Researcher: The surface this nanobody covers is a largely helical, acidic face and a neighbouring loop on a carrier domain-containing protein from Actinomycetes.

The target is: MTRETVILRLIYEAIDVVNEGLPPGATLEKAPELALFGAEGRLDSLGLVELLAETELRLQDEFSVSVSLVDDKALSQRNSPFRSVASLANYAAEVLGSELPGRGAGE

The starting nanobody is: EVQLVESGGGLVQAGESLRLSCAASGSIPGFHLMGWYRQPPGKQREGVAAIFGSGRTYYAESVKGRFAISKANAKNTVYLQMNSLRPEDTAVYYCKVLFKLGAYWGQGTQVTVSS

Modelled complex:
């Protein structure tokens, strides 16, 4: 299973948890193109923080690293990496690459 | 099983303050985010403030500078200090704890701000 596939699965698991706290008409679909935050997004800033927190917890468990997805950029609407599930997955992959102990390019 | 008990709601005049409390009666396993949501009359529930186990805090734009979330580690309790209250802050306020396995909600406490 590729790292990208694993990250997407973890995001979908986080969505399941967040959905338990959302009203029936506001639940998130599990799709890479789903708009999360911003002009077309379904989440307010706190909803995004919750999704990111659940995703962080799962990434930490899965990869045995300490990662943080929630920062000042997460609350900014300009150039946010959290516009969609796909952009969140890409950002998560980026953060993981910087936090995993590297042995150089050999991975 | 976690039970969340909110307290501190009531009727106040605009410009006054209230402090809400949310006490968790069990262990909070696996996740360290607690927060407050509110549902104004006839509207969808919206997020107000959240606090991580680390102490990091986040606020909805509409309450920044007026509300403060905090926690008392020894009491398993989260507080929402609400200052400079406005009629539009009138809502049922819910405490929430978010876990890997799901979410737990309190029963809600009514806050009514009269003009």
């Amino acid at each position: 299973m590729t790292r990208e596939t694993v990250i997407l699965r973890l995001i979908y698991e986080a969505i399941d948890v967040v959905n338990e706290g959302l009203p029936p008409g506001a639940t998130l679909e599990k799709a890479p193109e789903l708009a999360l935050f911003g002009a077309e997004g379904r989440l307010d800033s706190l909803g995004l923080v919750e999704l990111l927190a659940e995703t962080e917890l799962r990434l930490q468990d899965e990869f045995s690293v300490s990662v943080s997805l929630v920062d000042d950029k997460a609350l900014s609407q300009r150039n946010s990496p959290f516009r969609s599930v796909a952009s969140l997955a890409n950002y998560a992959a980026e953060v993981l690459g910087s936090e995993l102990p590297g042995r150089g390019a050999g991975e | 099983e976690v039970q969340l008990v909110e307290s501190g709601g009531g009727l106040v005049q605009a410009g006054e303050s209230l402090r809400l409390s949310c006490a968790a009666s069990g262990s909070i396993p696996g996740f360290h985010l607690m927060g407050w949501y509110r549902q104004p009359p006839g509207k969808q529930r919206e997020g107000v403030a959240a606090i991580f186990g680390s102490g990091r805090t986040y606020y909805a734009e509409s309450v920044k500078g007026r509300f403060a979330i905090s926690k008392a580690n020894a009491k398993n309790t989260v507080y929402l200090q609400m200052n400079s209250l406005r009629p539009e802050d009138t809502a049922v306020y819910y405490c929430k704890v978010l876990f890997k396995l799901g979410a737990y909600w309190g029963q809600g406490t009514q806050v009514t701000v009269s003009s």

Modeller: Every structure and binding verdict here comes from prediction, not measurement. Numbering runs sequentially along each chain, without an antibody scheme. Initially, binder F52, R56 and Y58 in CDR2 gather around target V70, while binder Y37 and K96 meet target E50. Each candidate changes the best binder so far, which we call the template.

Researcher: Binder S54 has no steady contact, and A103 in CDR3 only grazes target E20. Does S54Y/A103N lose or gain affinity?

Modeller: It gains predicted affinity and becomes the template. N103 hydrogen-bonds to target E54, and binder L98 moves from target E50 to A53 and L57. Y54 finds no steady partner, so asparagine is the likelier contributor, though neither change is isolated.

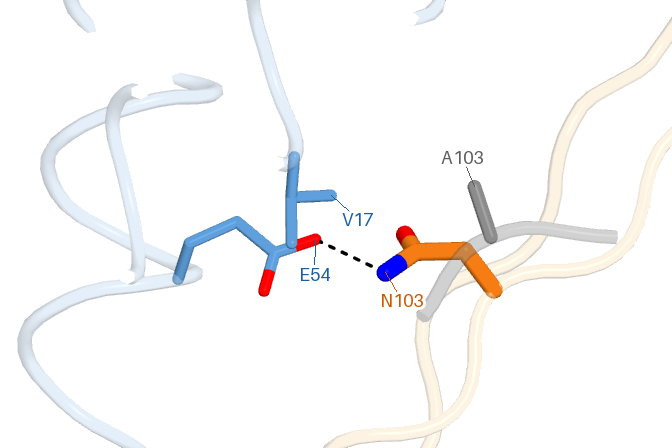
A103N near target V17 and E54, with the old binder laid onto the new pose, the old side chain gray, the new orange and target residues blue. Here and below, any dashes link polar atoms that lie close in one sampled model; only those that persist from model to model count as bonds in the text.

Researcher: Binder Y59 brushes target S45 and L46, and L101 has no lasting contact. Would Y59F/L101F outcompete the template?

Modeller: Plausibly not; they are predicted to be evenly matched, so the template stays. Neither phenylalanine adds a contact.

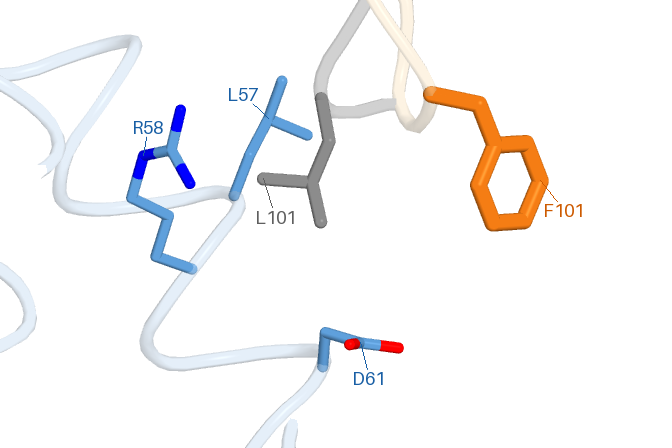
L101F with target L57, R58 and D61.

Researcher: Binder R56 forms a salt bridge with target D72, and Y58 lies against target V49, V70 and L75. Quick check on R56H/Y58L: gain, loss or wash?

Modeller: A predicted wash, and it isn't kept. L58 retains only target V49, but H56 touches target V70 and hydrogen-bonds to D72, while binder Y54 bonds to target E56. These gains may offset the lost packing.

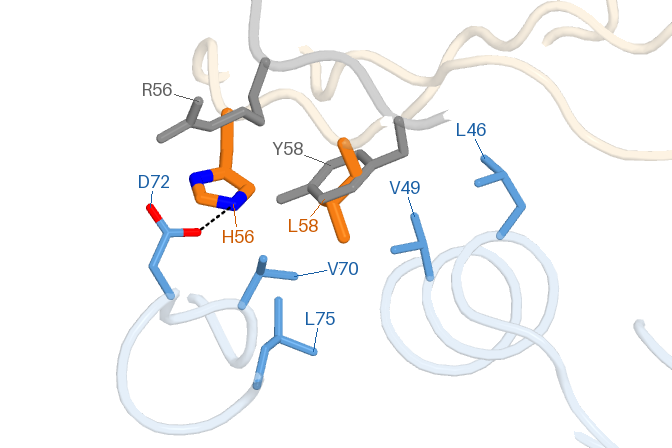
R56H and Y58L with target V49, V70, D72 and L75.

Researcher: Binder F52 rests on target V49, A53 and V70. Is the F52Y candidate a stronger binder?

Modeller: Yes, it is predicted to be stronger, and it becomes the template. The ring keeps target A53 and V70 and adds packing and a hydrogen bond with E56. Tyrosine probably suits this spot because its hydroxyl can reach an acid bordering the nonpolar patch.

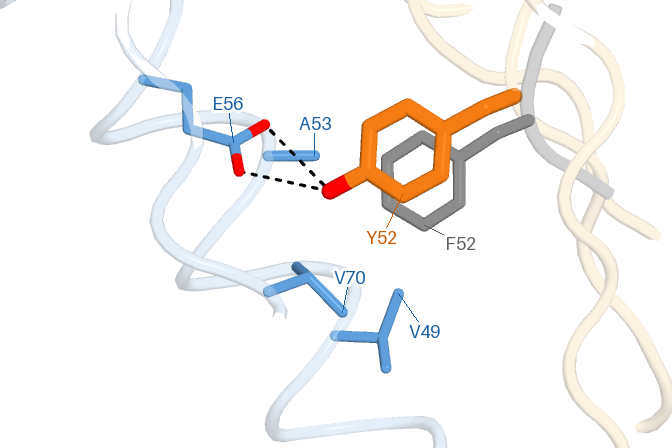
F52Y with target V49, A53, E56 and V70.

Researcher: Binder Y54 skims target S68, and K96 pairs with target E50. Is binding impaired by Y54D/K96G?

Modeller: Yes, severely in the prediction, with no reliable pose to inspect. Removing a salt-bridging lysine and adding an acid could both hurt against this negatively charged face.

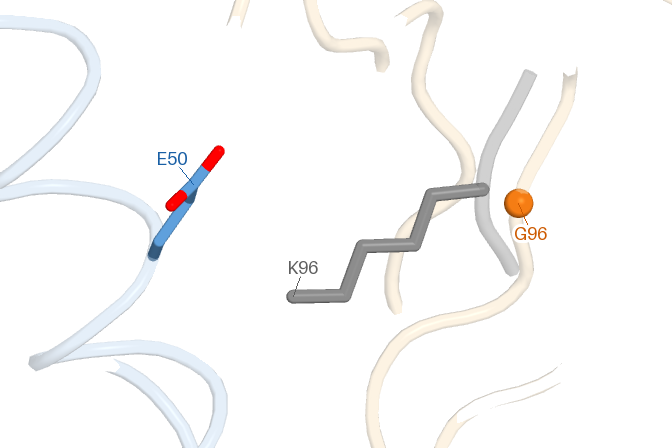
K96G with target E50.

Researcher: Binder H32 in CDR1 touches target A53 and L57, hydrogen-bonding to the A53 backbone and to E56. Binder N103 bonds to target E54. With H32F/N103Y, would binding get stronger?

Modeller: No, it is expected to weaken greatly. F32 keeps only target L57, and Y103 lies against target E20. The hydrogen bonds vanish at both positions, and either loss could be responsible.

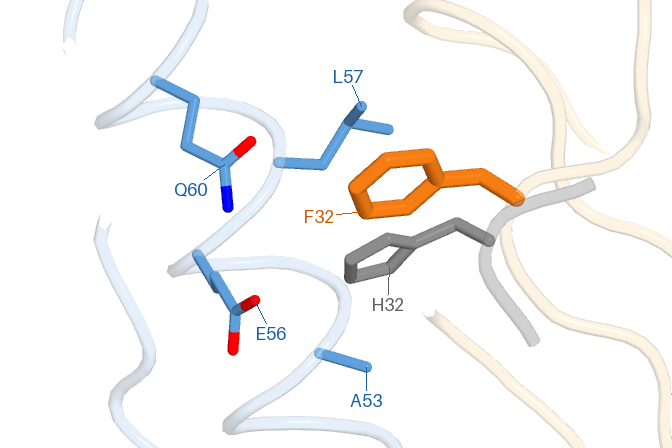
H32F with target A53, E56 and L57.

Researcher: Binder Y52 contacts target A53 and V70 and bonds to E56. Does Y52L lose or gain affinity?

Modeller: It loses predicted affinity. Leucine reaches only target V70, suggesting that a smaller hydrophobic group cannot replace the ring and its hydroxyl.

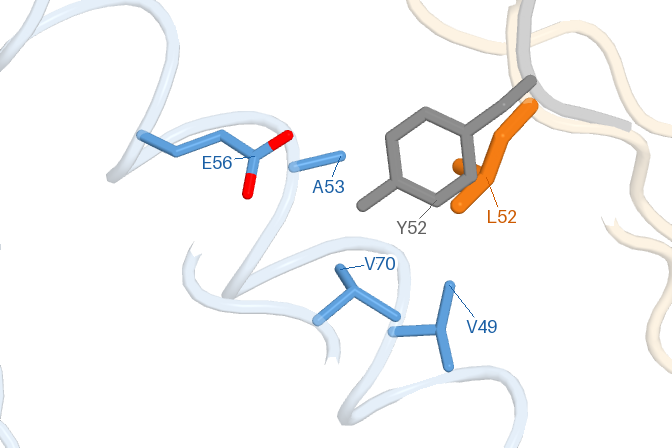
Y52L with target A53, E56 and V70.

Researcher: Binder Y58 covers target V49 and V70, and L98 sits against target A53, E54 and L57. Would Y58L/L98I outcompete the template?

Modeller: No, it is predicted to lose. L58 gives up target V70, while I98 touches target E50 and E54 but neither A53 nor L57. Both changes sacrifice nonpolar partners, which may explain the decline.

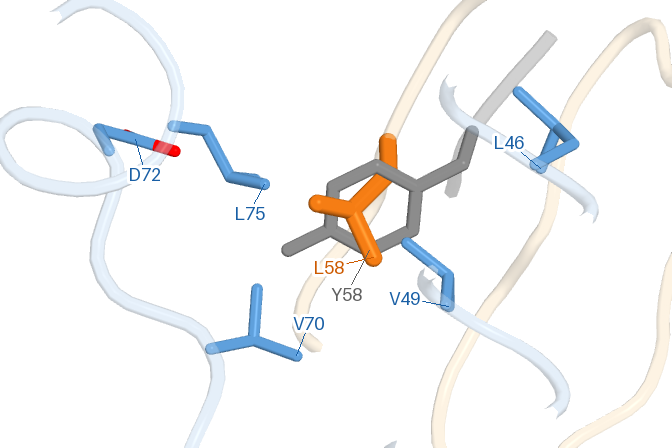
Y58L with target V49, V70 and L75.

Researcher: Binder Y52 and N103 hydrogen-bond to target E56 and E54, respectively. Is Y52H/N103K a gain, loss or wash?

Modeller: A large computed loss. H52 keeps the bond to target E56 but loses the packing. K103 trades target E54 for contact with V17 and a salt bridge to E20, which apparently cannot make up for what the pair removes.

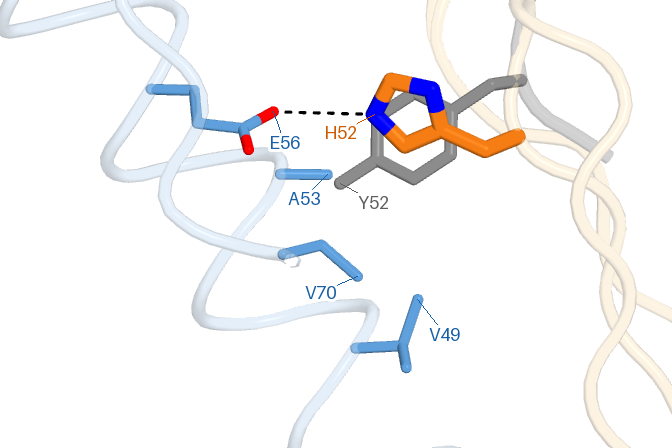
Y52H with target A53, E56 and V70.

Researcher: Y58L/N103M replaces the ring on target V49 and V70 and the amide bonded to target E54. Is this a stronger binder?

Modeller: No, it is modelled as much weaker. L58 holds only target V49, and M103 touches target V17 and E50 without the hydrogen bond. Other candidates carrying Y58L fare less badly, which points toward position 103 without proving it.

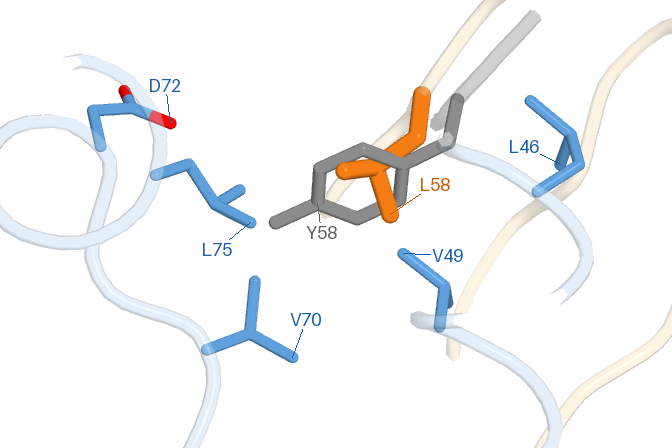
Y58L with target L46, V49 and V70.

Researcher: Binder Y54 hardly reaches target S68, while Y58 spans target V49 and V70. Does Y54R/Y58H impair binding?

Modeller: Yes, predicted binding is impaired. R54 has no steady partner, and H58 leaves target V70 to lie against S45, L46 and V49, bonding to S45. The pose shifts and binder H32 loses its bond to target E56, so the new contacts may come at the cost of better ones.

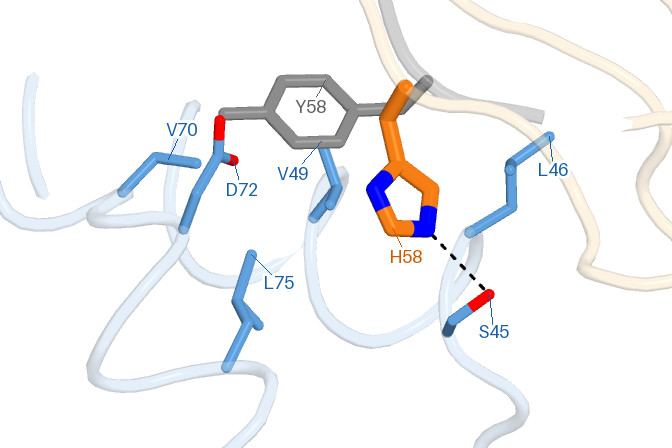
Y58H with target S45, L46, V49 and V70.

Researcher: Binder H32 bonds to target E56 and the backbone of A53. If the binder carried H32W alone, would binding strengthen?

Modeller: No, it would weaken sharply, by the prediction. Tryptophan still touches target A53 and L57 but makes neither hydrogen bond. Binder N103 also loses its bond to target E54, so the extra bulk may disturb the wider fit.

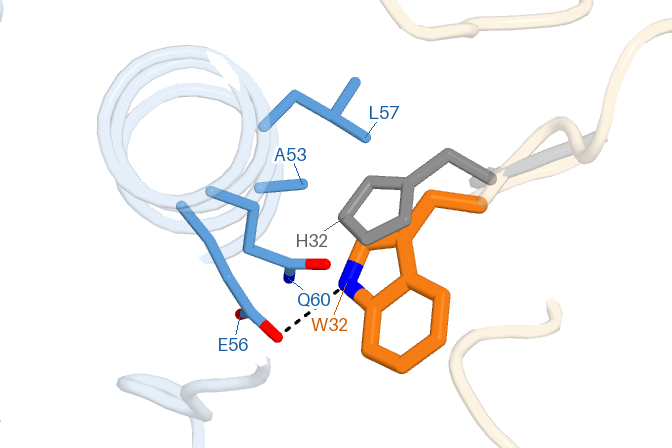
H32W with target A53, E56 and L57.

Researcher: With binder Y58 on target V49 and V70, and N103 bonded to target E54, does Y58W/N103Q lose or gain affinity?

Modeller: It loses a great deal of predicted affinity. W58 lies on target S45, L46 and V49, and Q103 bonds to the backbone of target V17 in place of E54. The binder shifts, and its Y52 loses target E56. One or both larger side chains may not fit the original pose.

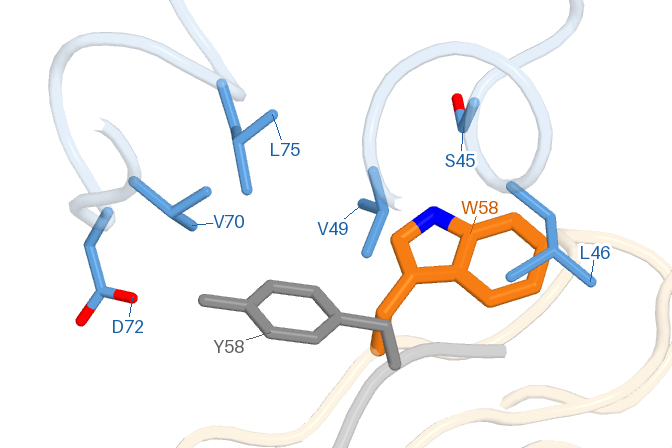
Y58W with target S45, L46, V49 and V70.

Researcher: Binder K96 pairs with target E50, and in this template L101 rests on target L57, R58 and D61. Would K96G/L101A outcompete it?

Modeller: No, it is expected to lose badly, and no dependable pose emerges. Both candidates with K96G end this way, which implicates losing the lysine or loosening CDR3 with glycine. Trimming L101 could also contribute.

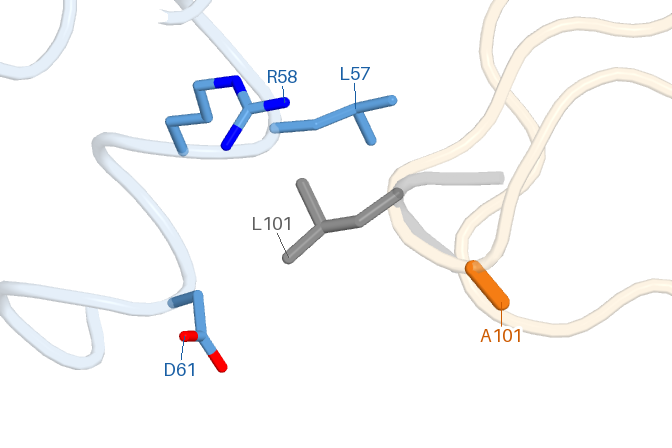
L101A with target L57, R58 and D61.

Researcher: Binder K100 now only grazes target L57. K100V: gain, loss or wash?

Modeller: A predicted loss. Valine grazes the same residue, and binder Y52 and R56 even gain hydrogen bonds, so the contacts don't explain it. Losing positive charge near an acidic target is one possibility.

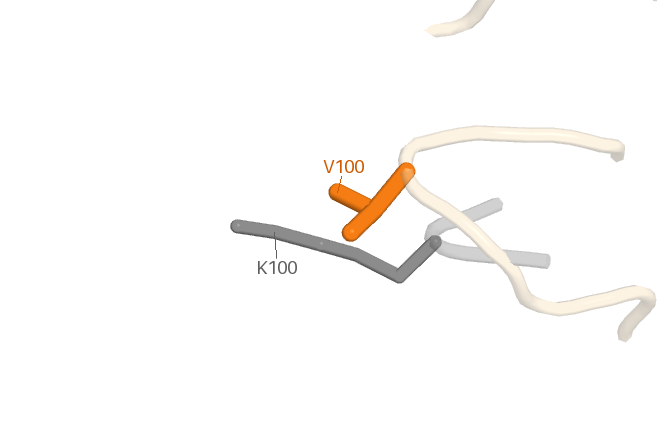
K100V, with no target residue close enough to be drawn.

Researcher: H32L replaces the histidine that touches target L57 and bonds to target A53 and E56. Is that candidate stronger?

Modeller: No, it is predicted to be far weaker. Leucine keeps the packing against target A53 and L57 but forms neither bond. Phenylalanine and tryptophan lack those bonds too, suggesting that histidine's polar ring nitrogens matter here.

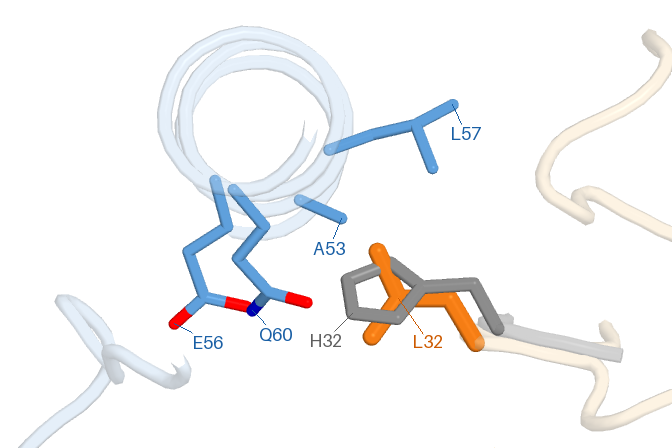
H32L with target A53, E56 and L57.

Researcher: Binder Y58 contacts target V49 and V70, while G102 has no regular partner. Is binding impaired by Y58F/G102N?

Modeller: Not at all; predicted binding is enhanced, and this becomes the template. F58 keeps both target valines, binder R56 adds contact with target V70, and N102 makes no steady contact. A ring without a hydroxyl may suit the nonpolar patch, or asparagine may steady CDR3; the effects can't be separated.

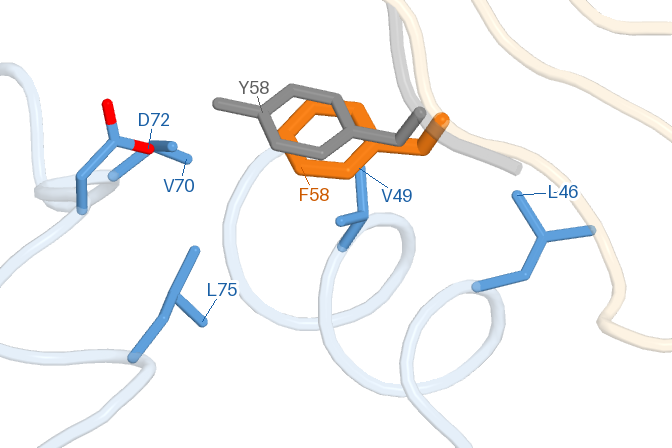
Y58F with target V49, V70 and L75.

Researcher: Binder R56 touches target V70 and pairs with D72, while F99 has no stable contact. With R56K/F99Y, would binding get stronger?

Modeller: No, modelled binding stays about the same, and the template is unchanged. Lysine preserves both contacts, so either positive side chain seems to serve. Y99 stays unengaged, and binder F58 picks up target L75 without evident benefit.

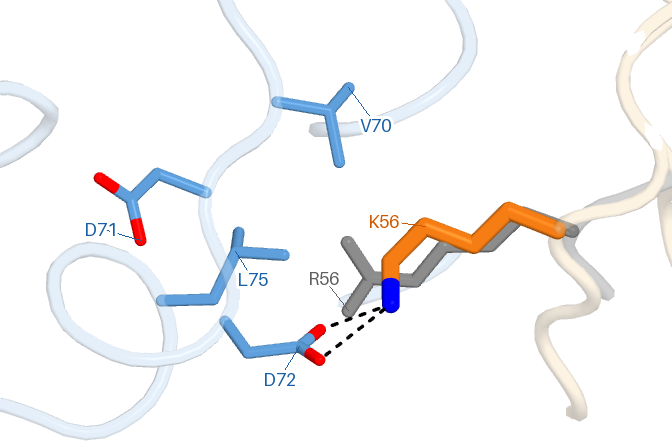
R56K with target V70 and D72.

Researcher: Binder L98 nestles against target A53, E54 and L57. Does L98D lose or gain affinity?

Modeller: It loses heavily in predicted affinity. Aspartate gives up target A53 and L57 and puts a negative charge beside target E50 and E54. Repulsion probably compounds the lost packing.

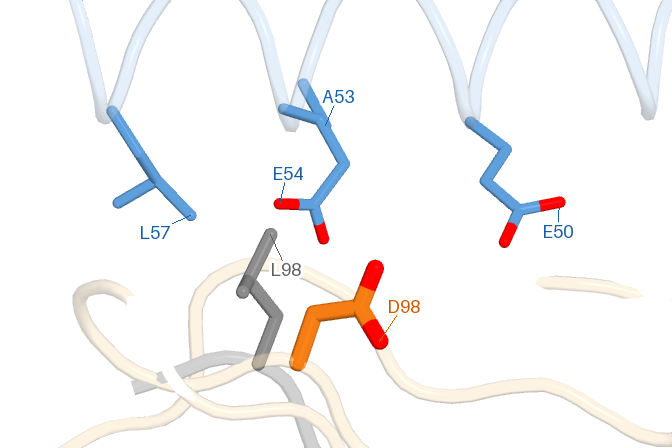
L98D with target E50, A53, E54 and L57.

Researcher: Which design is best overall?

Modeller: The one carrying F52Y/S54Y/Y58F/G102N/A103N. It is predicted to bind far better than the start, with a confidently modelled interface.

Its sequence is: EVQLVESGGGLVQAGESLRLSCAASGSIPGFHLMGWYRQPPGKQREGVAAIYGYGRTFYAESVKGRFAISKANAKNTVYLQMNSLRPEDTAVYYCKVLFKLNNYWGQGTQVTVSS

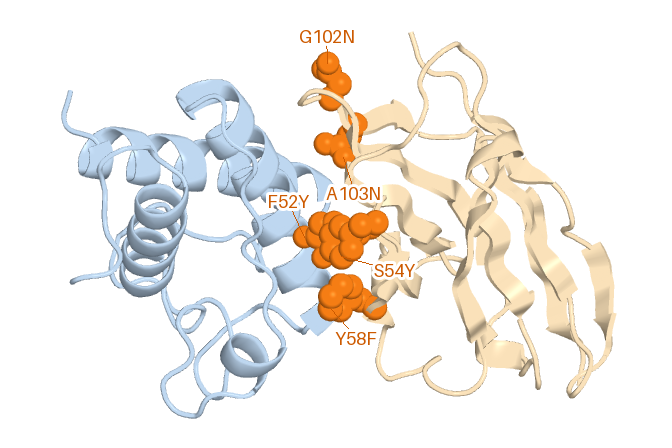
The final complex, with the target pale blue, the binder pale orange and side chains that differ from the start as orange spheres.

Researcher: What does this target want from a binder?

Modeller: The predictions favor nonpolar packing bordered by hydrogen bonds to the target's acids. On the polar side, they favor binder H32 and Y52 at target E56, binder N103 at target E54, and binder Y37 at target E50. For packing, they favor binder F58 across target V49 and V70, and binder L98 on target A53 and L57, flanked by binder L33 and L101. Binder position 56 can offer arginine or lysine to target D72. Binder K96 and K100 look worth keeping, although neither has a steady contact in the final model.

They disfavor adding acids or removing those lysines, replacing binder H32 with a hydrophobic residue, and shrinking Y52 to leucine. Longer side chains at binder position 103 also look risky, though they appear only alongside other changes.